A nanobody against methionine--tRNA ligase

The target was methionine--tRNA ligase, possibly a single domain of it, and the binder was a 113-residue nanobody. All structures were predicted, and every statement about binding rests on computed assessment of their interfaces rather than on measurement. Residues are numbered sequentially along each chain, not by an antibody scheme.

Target sequence: MMDNITFEDFQKMDLRVAEIISCEDVEGADKLYKLTIDVGEVRTIVAGIKQFYKKEALVGKKIVVVANLEPRKIRGIMSHGMLLAASNDSHTSVVLLTLDKDIASGSRIS

Starting nanobody: DVQLQASGGGSVQAGGSLRLSCVASQNIRSFESMGWYRQVPGSQRERVALIYKDITRYAGSVEGRFTISRDNAKNSIYLQMNNLKPEDSAVYYCRAGNQKGYWGQGTQVTVSS

This is the structural model for those sequences.
Amino acid sequence: MMDNITFEDFQKMDLRVAEIISCEDVEGADKLYKLTIDVGEVRTIVAGIKQFYKKEALVGKKIVVVANLEPRKIRGIMSHGMLLAASNDSHTSVVLLTLDKDIASGSRIS
Amino acid sequence: DVQLQASGGGSVQAGGSLRLSCVASQNIRSFESMGWYRQVPGSQRERVALIYKDITRYAGSVEGRFTISRDNAKNSIYLQMNNLKPEDSAVYYCRAGNQKGYWGQGTQVTVSS
Repeated sequence: MMDNITFEDFQKMDLRVAEIISCEDVEGADKLYKLTIDVGEVRTIVAGIKQFYKKEALVGKKIVVVANLEPRKIRGIMSHGMLLAASNDSHTSVVLLTLDKDIASGSRIS
Repeated sequence: DVQLQASGGGSVQAGGSLRLSCVASQNIRSFESMGWYRQVPGSQRERVALIYKDITRYAGSVEGRFTISRDNAKNSIYLQMNNLKPEDSAVYYCRAGNQKGYWGQGTQVTVSS
């Protein structure tokens, strides 16, 4: 059980709708994809979902992204944000958050 | 240091067409994404069109009426604007690059009823 956060702390996260517009393997990494996403602008993120999703199931999918996470270098690739997914405790099932109805890429989530 | 020069704005009657051009000072092949944005006074800039490689995306308000294209040999991107409406009046800016990118100065589009 994690501690409470303030509403002000929650507001620090810039949560956005993004569309996956391309998906590439990452050399030497069997669990990672390099995703090119449209979050109202085009960005690269690196995500550890390769074991759970084929590329065909990802391209065109709208997802939820933390858009203001500090960039991180992962396997030589600068990752600019992080997608959100639900997983079970054993991490044998990882399921992306998506949108129930269509909405523009870059829309705020609150 | 990348410089972008937008042009092609002007005044037009509703239902008319305009074609905006944006010329880059450097080889645009180095940019995976480019786009067009617009802004009316007192509002935030709104993306109207994106091109990423061969993929295009449009704001819902302009889809079917606007077409973005790029010509790498001319270091240019274009916005063809058809069936213009008064609500399309704005200063239009071109942008190049992923993440924060680079911006051009604007070109004014005015659509009268």

The starting design sat across strands and adjoining loops of the target. Ser33 in CDR1, Leu50 and Tyr52 in CDR2, and Asn98 in CDR3 gathered around target Val42. Tyr52 and Ile55 touched target Ile21, and Tyr52 also hydrogen-bonded to target Thr36. The binder's Arg47, Arg57 and Arg95 formed salt bridges with the target's Asp38, Glu19 and Glu41, respectively. Framework Tyr37 hydrogen-bonded to the backbone of target Gly40, while Gln99 paired backbone to backbone with target Val42 and rested against the target's Arg43 and His80.

Each step made substitutions in the best design so far, called the parent.

1. With S33V on the binder, predicted affinity fell sharply relative to the parent. Ser33 had rested against target Val42, but the variant could not be placed with confidence. Valine's branched side chain may have needed more room than the site offered.

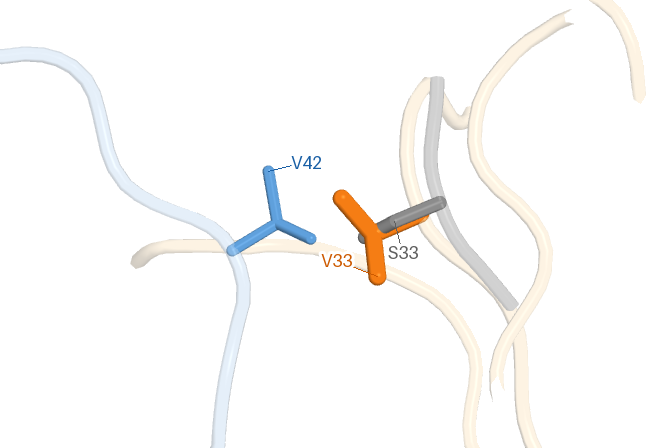
S33V beside target Val42, with the variant overlaid on the parent's pose, the old side chain gray, the new one orange and the target blue. These views use one predicted model apiece and draw its polar contacts as dashes; the text follows the consensus of the predictions, so the two can differ.

2. The S33K, N98L, Q99E variant looked, in the model, like a far worse binder than the parent. All three original residues had touched target Val42, and no reliable pose emerged without them. Their individual effects could not be separated.

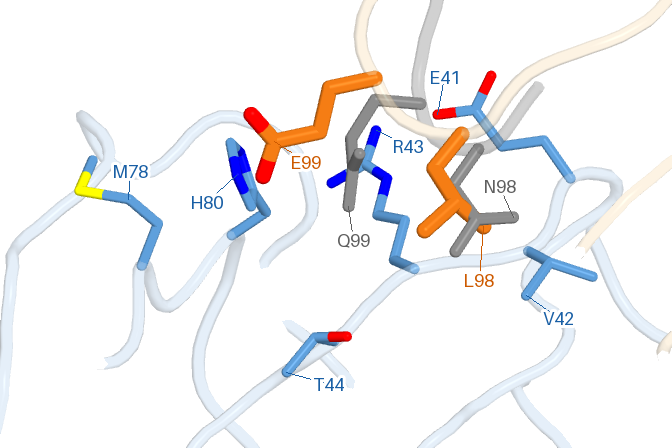
Q99E and N98L overlaid on the parent's pose, near target Glu41, Val42, Arg43, Thr44 and His80.

3. The S33P, L50N, N98R variant was predicted to be a weaker binder than the parent, and its placement was uncertain. Again three neighbors of target Val42 changed together. Polar or charged replacements may have been poor company for its nonpolar side chain.

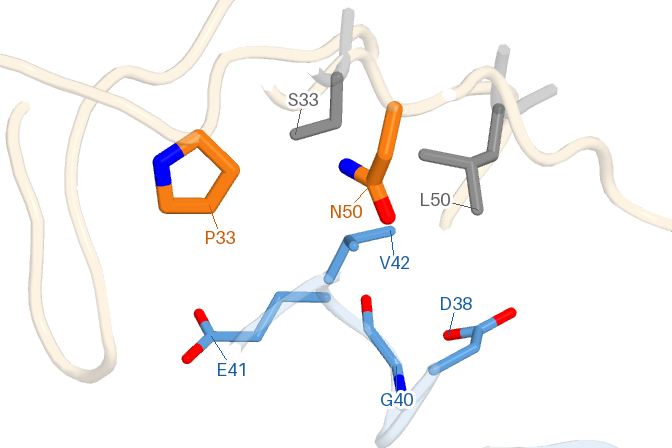
L50N and S33P with target Asp38, Gly40, Glu41 and Val42.

4. Relative to the parent, S33A was expected to bind about the same. Alanine touched target Val42 as serine had, suggesting that small size mattered more than the hydroxyl. The starting design remained the parent.

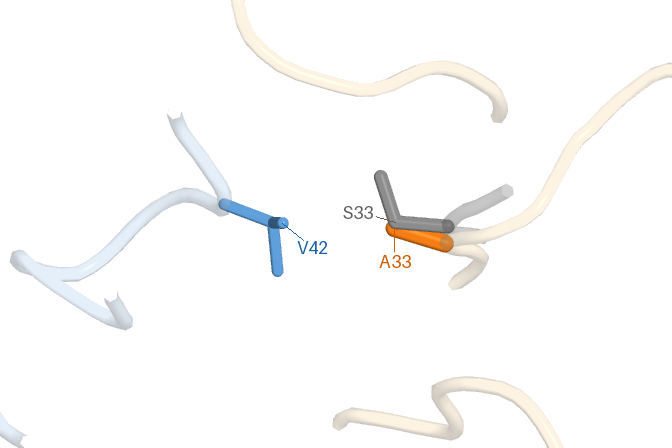
S33A with target Val42.

5. With Y52F, K53R and R57K in CDR2, predicted affinity increased relative to the parent. Phe52 gave up the hydrogen bond to target Thr36 but kept tyrosine's packing and extended it to target Ser22. Arg53 formed a salt bridge with target Glu24, where lysine had made no lasting contact. Lys57 retained target Glu19, added a salt bridge to target Asp38 and hydrogen-bonded to target Ser105. The binder's Gln99 also gained a hydrogen bond to the backbone of target Thr44. Fuller pairing with the acidic surface plausibly helped, though no substitution was tested alone. All three were carried forward.

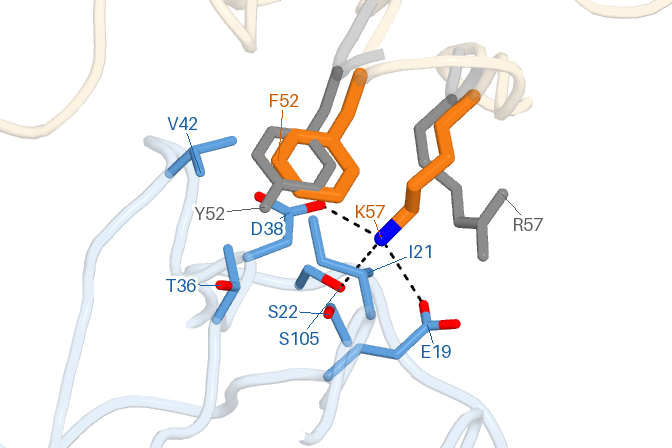
Y52F and R57K with target Glu19, Ile21, Ser22, Thr36, Asp38, Val42 and Ser105.

6. The S33Y variant looked like a much worse binder than the parent in the prediction, which found no dependable pose. An aromatic ring presumably could not fit where serine had met target Val42.

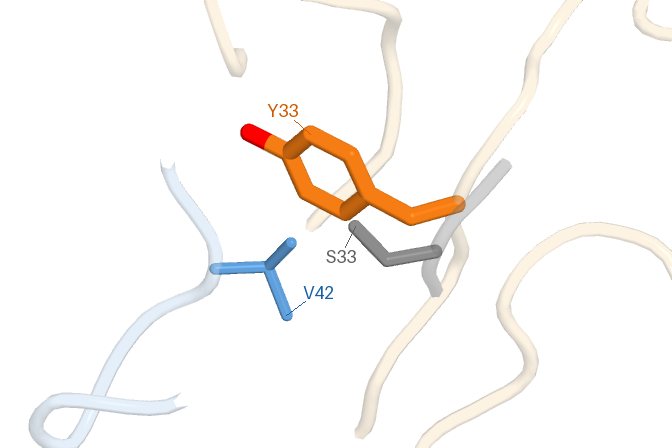
S33Y with target Val42.

7. The Q99D variant was computed to be a stronger binder than the parent, and replaced it. Asp99 kept the hydrogen bonds to the backbones of target Val42 and Thr44 and the contact with target His80, but no longer lay against target Arg43. The binder's Arg95 gained packing against target Glu41. A short acidic side chain may have suited the neighborhood of Arg43, although no salt bridge appeared.

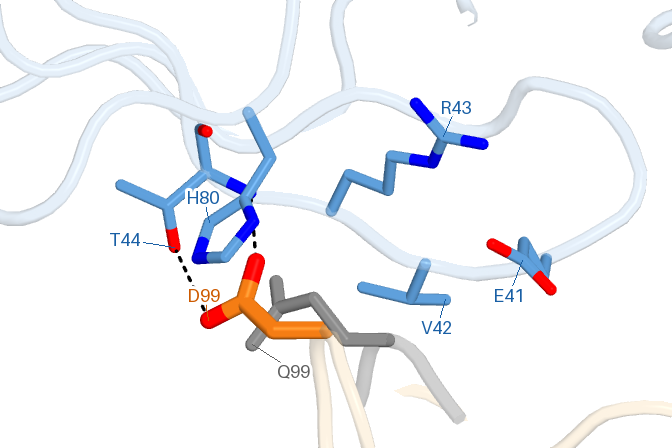
Q99D with target Glu41, Val42, Arg43, Thr44 and His80.

8. Relative to the parent, S30R, M34V and K100G together were predicted to bind better. None of these CDR1 and CDR3 positions touched the target consistently, before or after, although the binder's Asp99 now packed against target Arg43. The contacts hardly explained the gain, which may have come through loop shape. This variant became the parent.

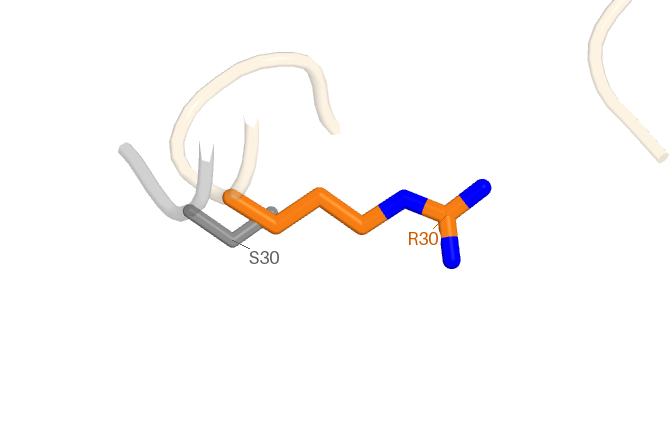
S30R, with no target residue close enough to be drawn.

9. With F52W, R95N and D99F, modelled affinity dropped steeply relative to the parent, and no trustworthy pose was found. The substitutions enlarged the ring that lay on target Ile21 and Val42, removed the charge paired with target Glu41, and replaced an aspartate hydrogen-bonded to target Thr44. Any of these could have been costly.

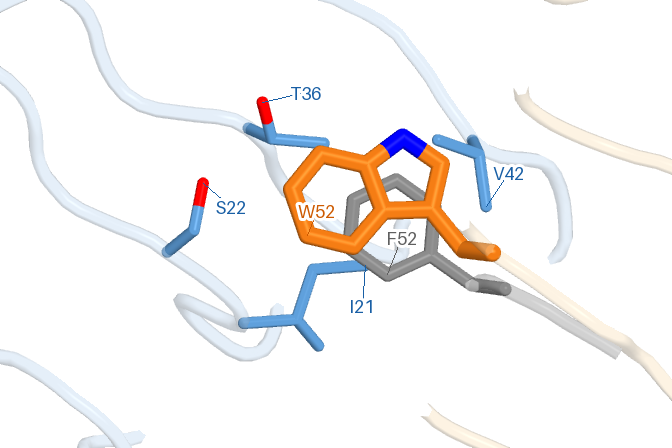
F52W with target Ile21, Ser22, Thr36 and Val42.

10. The L50W, F52W, K57Y variant looked like a far worse binder than the parent when modelled, and its position was unresolved. Two tryptophans may have overcrowded target Val42, while tyrosine could not replace lysine's salt bridges to target Glu19 and Asp38.

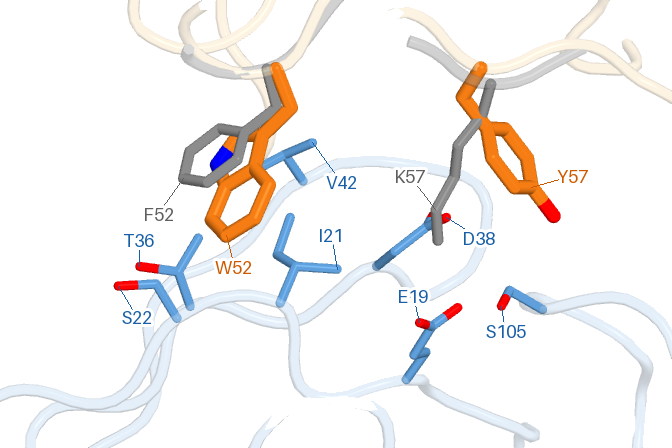
F52W and K57Y overlaid on the parent's pose, near target Glu19, Ile21, Thr36, Asp38 and Val42.

11. The F52Y, R53K, D99E variant was predicted to be a much weaker binder than the parent. Tyr52 regained its hydrogen bond to target Thr36, but Lys53 lost arginine's links to target Ser22 and Glu24. Glu99 lacked the backbone pairing with target Val42 and one hydrogen bond to target Thr44. The binder's Ser33 and Tyr37 also lost their contacts. Individually conservative substitutions had apparently loosened much of the interface.

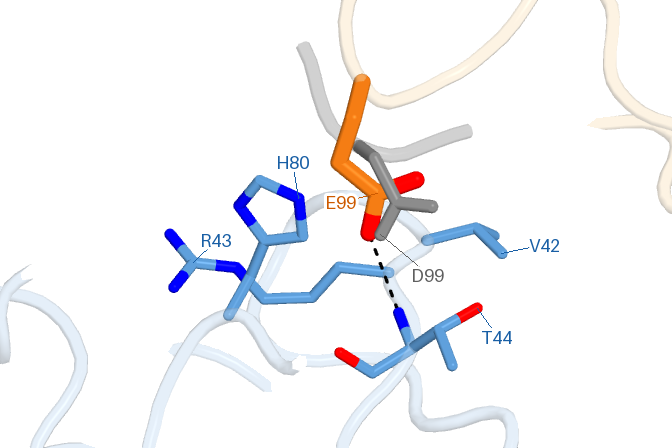
D99E with target Val42, Arg43, Thr44 and His80.

12. Relative to the parent, S33N was expected to bind far worse. Asn33 still touched target Val42, but the binder's Tyr37 and Arg47 lost target Gly40, and its Arg53 lost the hydrogen bond to target Ser22. Even modest extra bulk seemed to disturb the seating, consistent with the valine and tyrosine variants.

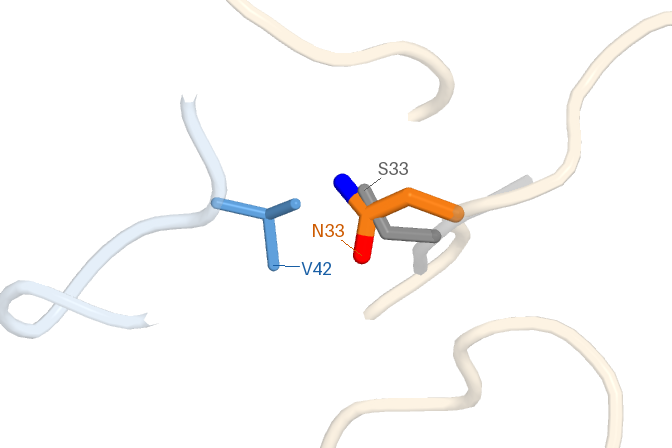
S33N with target Val42.

13. With F52Y, K57R and D99E, computed affinity decreased greatly relative to the parent. Tyr52 hydrogen-bonded to target Ser22 and Thr36 but left Val42, Arg57 paired only with target Glu19, and Glu99 again lacked the backbone pairing. Contacts with target Gly40 also disappeared. The added hydrogen bonds apparently did not repay these losses.

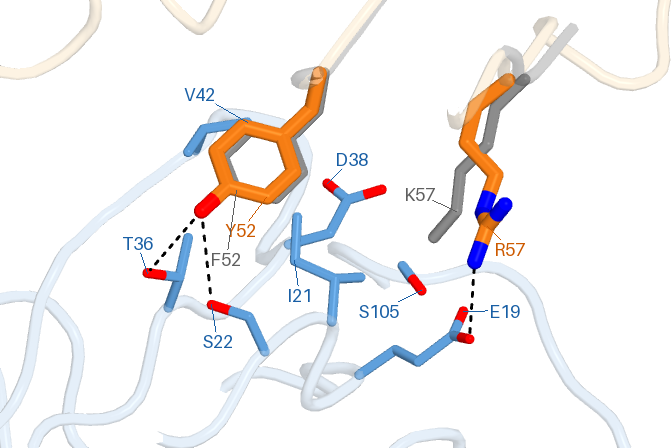
F52Y and K57R with target Glu19, Ile21, Ser22, Thr36, Asp38 and Val42.

14. The L50A, F52V, R53E variant looked like a far worse binder than the parent in the model. Ala50 no longer reached target Val42, and Val52 kept target Ile21 and Val42 but lost Ser22 and Thr36. Glu53 touched target Ile21 and Ser22 but forfeited the salt bridge to Glu24. Thinner packing and the reversed charge probably both contributed.

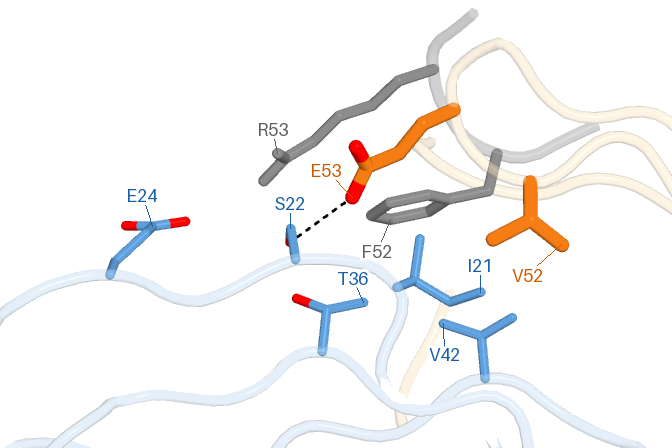
F52V and R53E with target Ile21, Ser22, Glu24, Thr36 and Val42.

15. The N98F variant was predicted to be a weaker binder than the parent. The ring reached beyond target Val42 to Thr36 and Arg43, but the binder's Ser33 lost Val42, Tyr37 lost its hydrogen bond, and Arg95 lost its packing on target Glu41. One residue's wider reach seemed to come at its neighbors' expense.

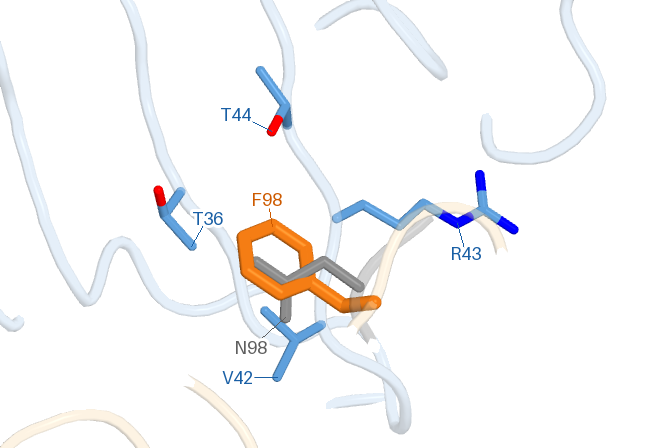
N98F with target Thr36, Val42, Arg43 and Thr44.

16. Relative to the parent, L50I, K57Y and R95H together were expected to bind much worse. The pose shifted: Ile50 moved from target Val42 to Ile21, and the binder's Phe52 also left Val42. Tyr57 exchanged two salt bridges for packing and a hydrogen bond at target Ile21, and His95 lost target Glu41. New framework contacts, including Tyr37 with target Asp38, apparently could not make up for the missing charge pairs.

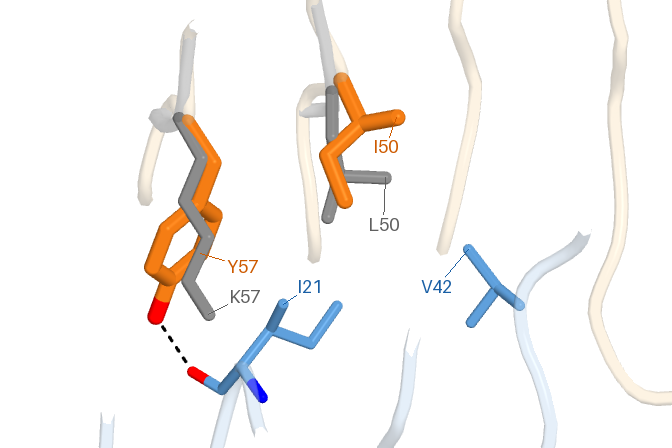
K57Y and L50I near target Ile21 and Val42, with the parent overlaid on the new pose.

The best design was that of step 8, carrying S30R, M34V, Y52F, K53R, R57K, Q99D and K100G. It had a confidently modelled interface and was predicted to bind far better than the starting design.

Final nanobody: DVQLQASGGGSVQAGGSLRLSCVASQNIRRFESVGWYRQVPGSQRERVALIFRDITKYAGSVEGRFTISRDNAKNSIYLQMNNLKPEDSAVYYCRAGNDGGYWGQGTQVTVSS

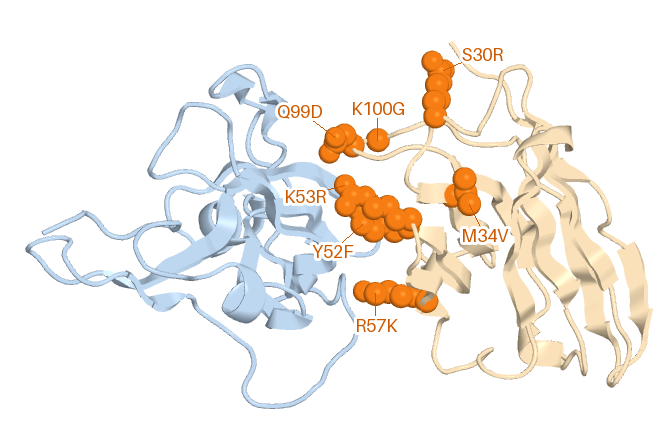
The final complex, with the target pale blue, the binder pale orange and side chains that differ from the start as orange spheres.

The predictions favored a close fit around target Val42: serine or alanine at binder position 33, leucine at 50, phenylalanine at 52 and asparagine at 98. Around this center they favored positive charges, with the binder's Arg47, Arg53, Lys57 and Arg95 meeting the target's Asp38, Glu24, Glu19 and Glu41. They also favored aspartate at binder position 99, hydrogen-bonded to target Val42 and Thr44, and an intact bond from Tyr37 to target Gly40. The evidence for positions 50, 52, 53, 57 and 95 came only from combined substitutions, and positions 37 and 47 were never varied. The predictions disfavored anything larger than serine at 33, added aromatic bulk around target Val42, and combinations that thinned the central packing or gave up salt bridges.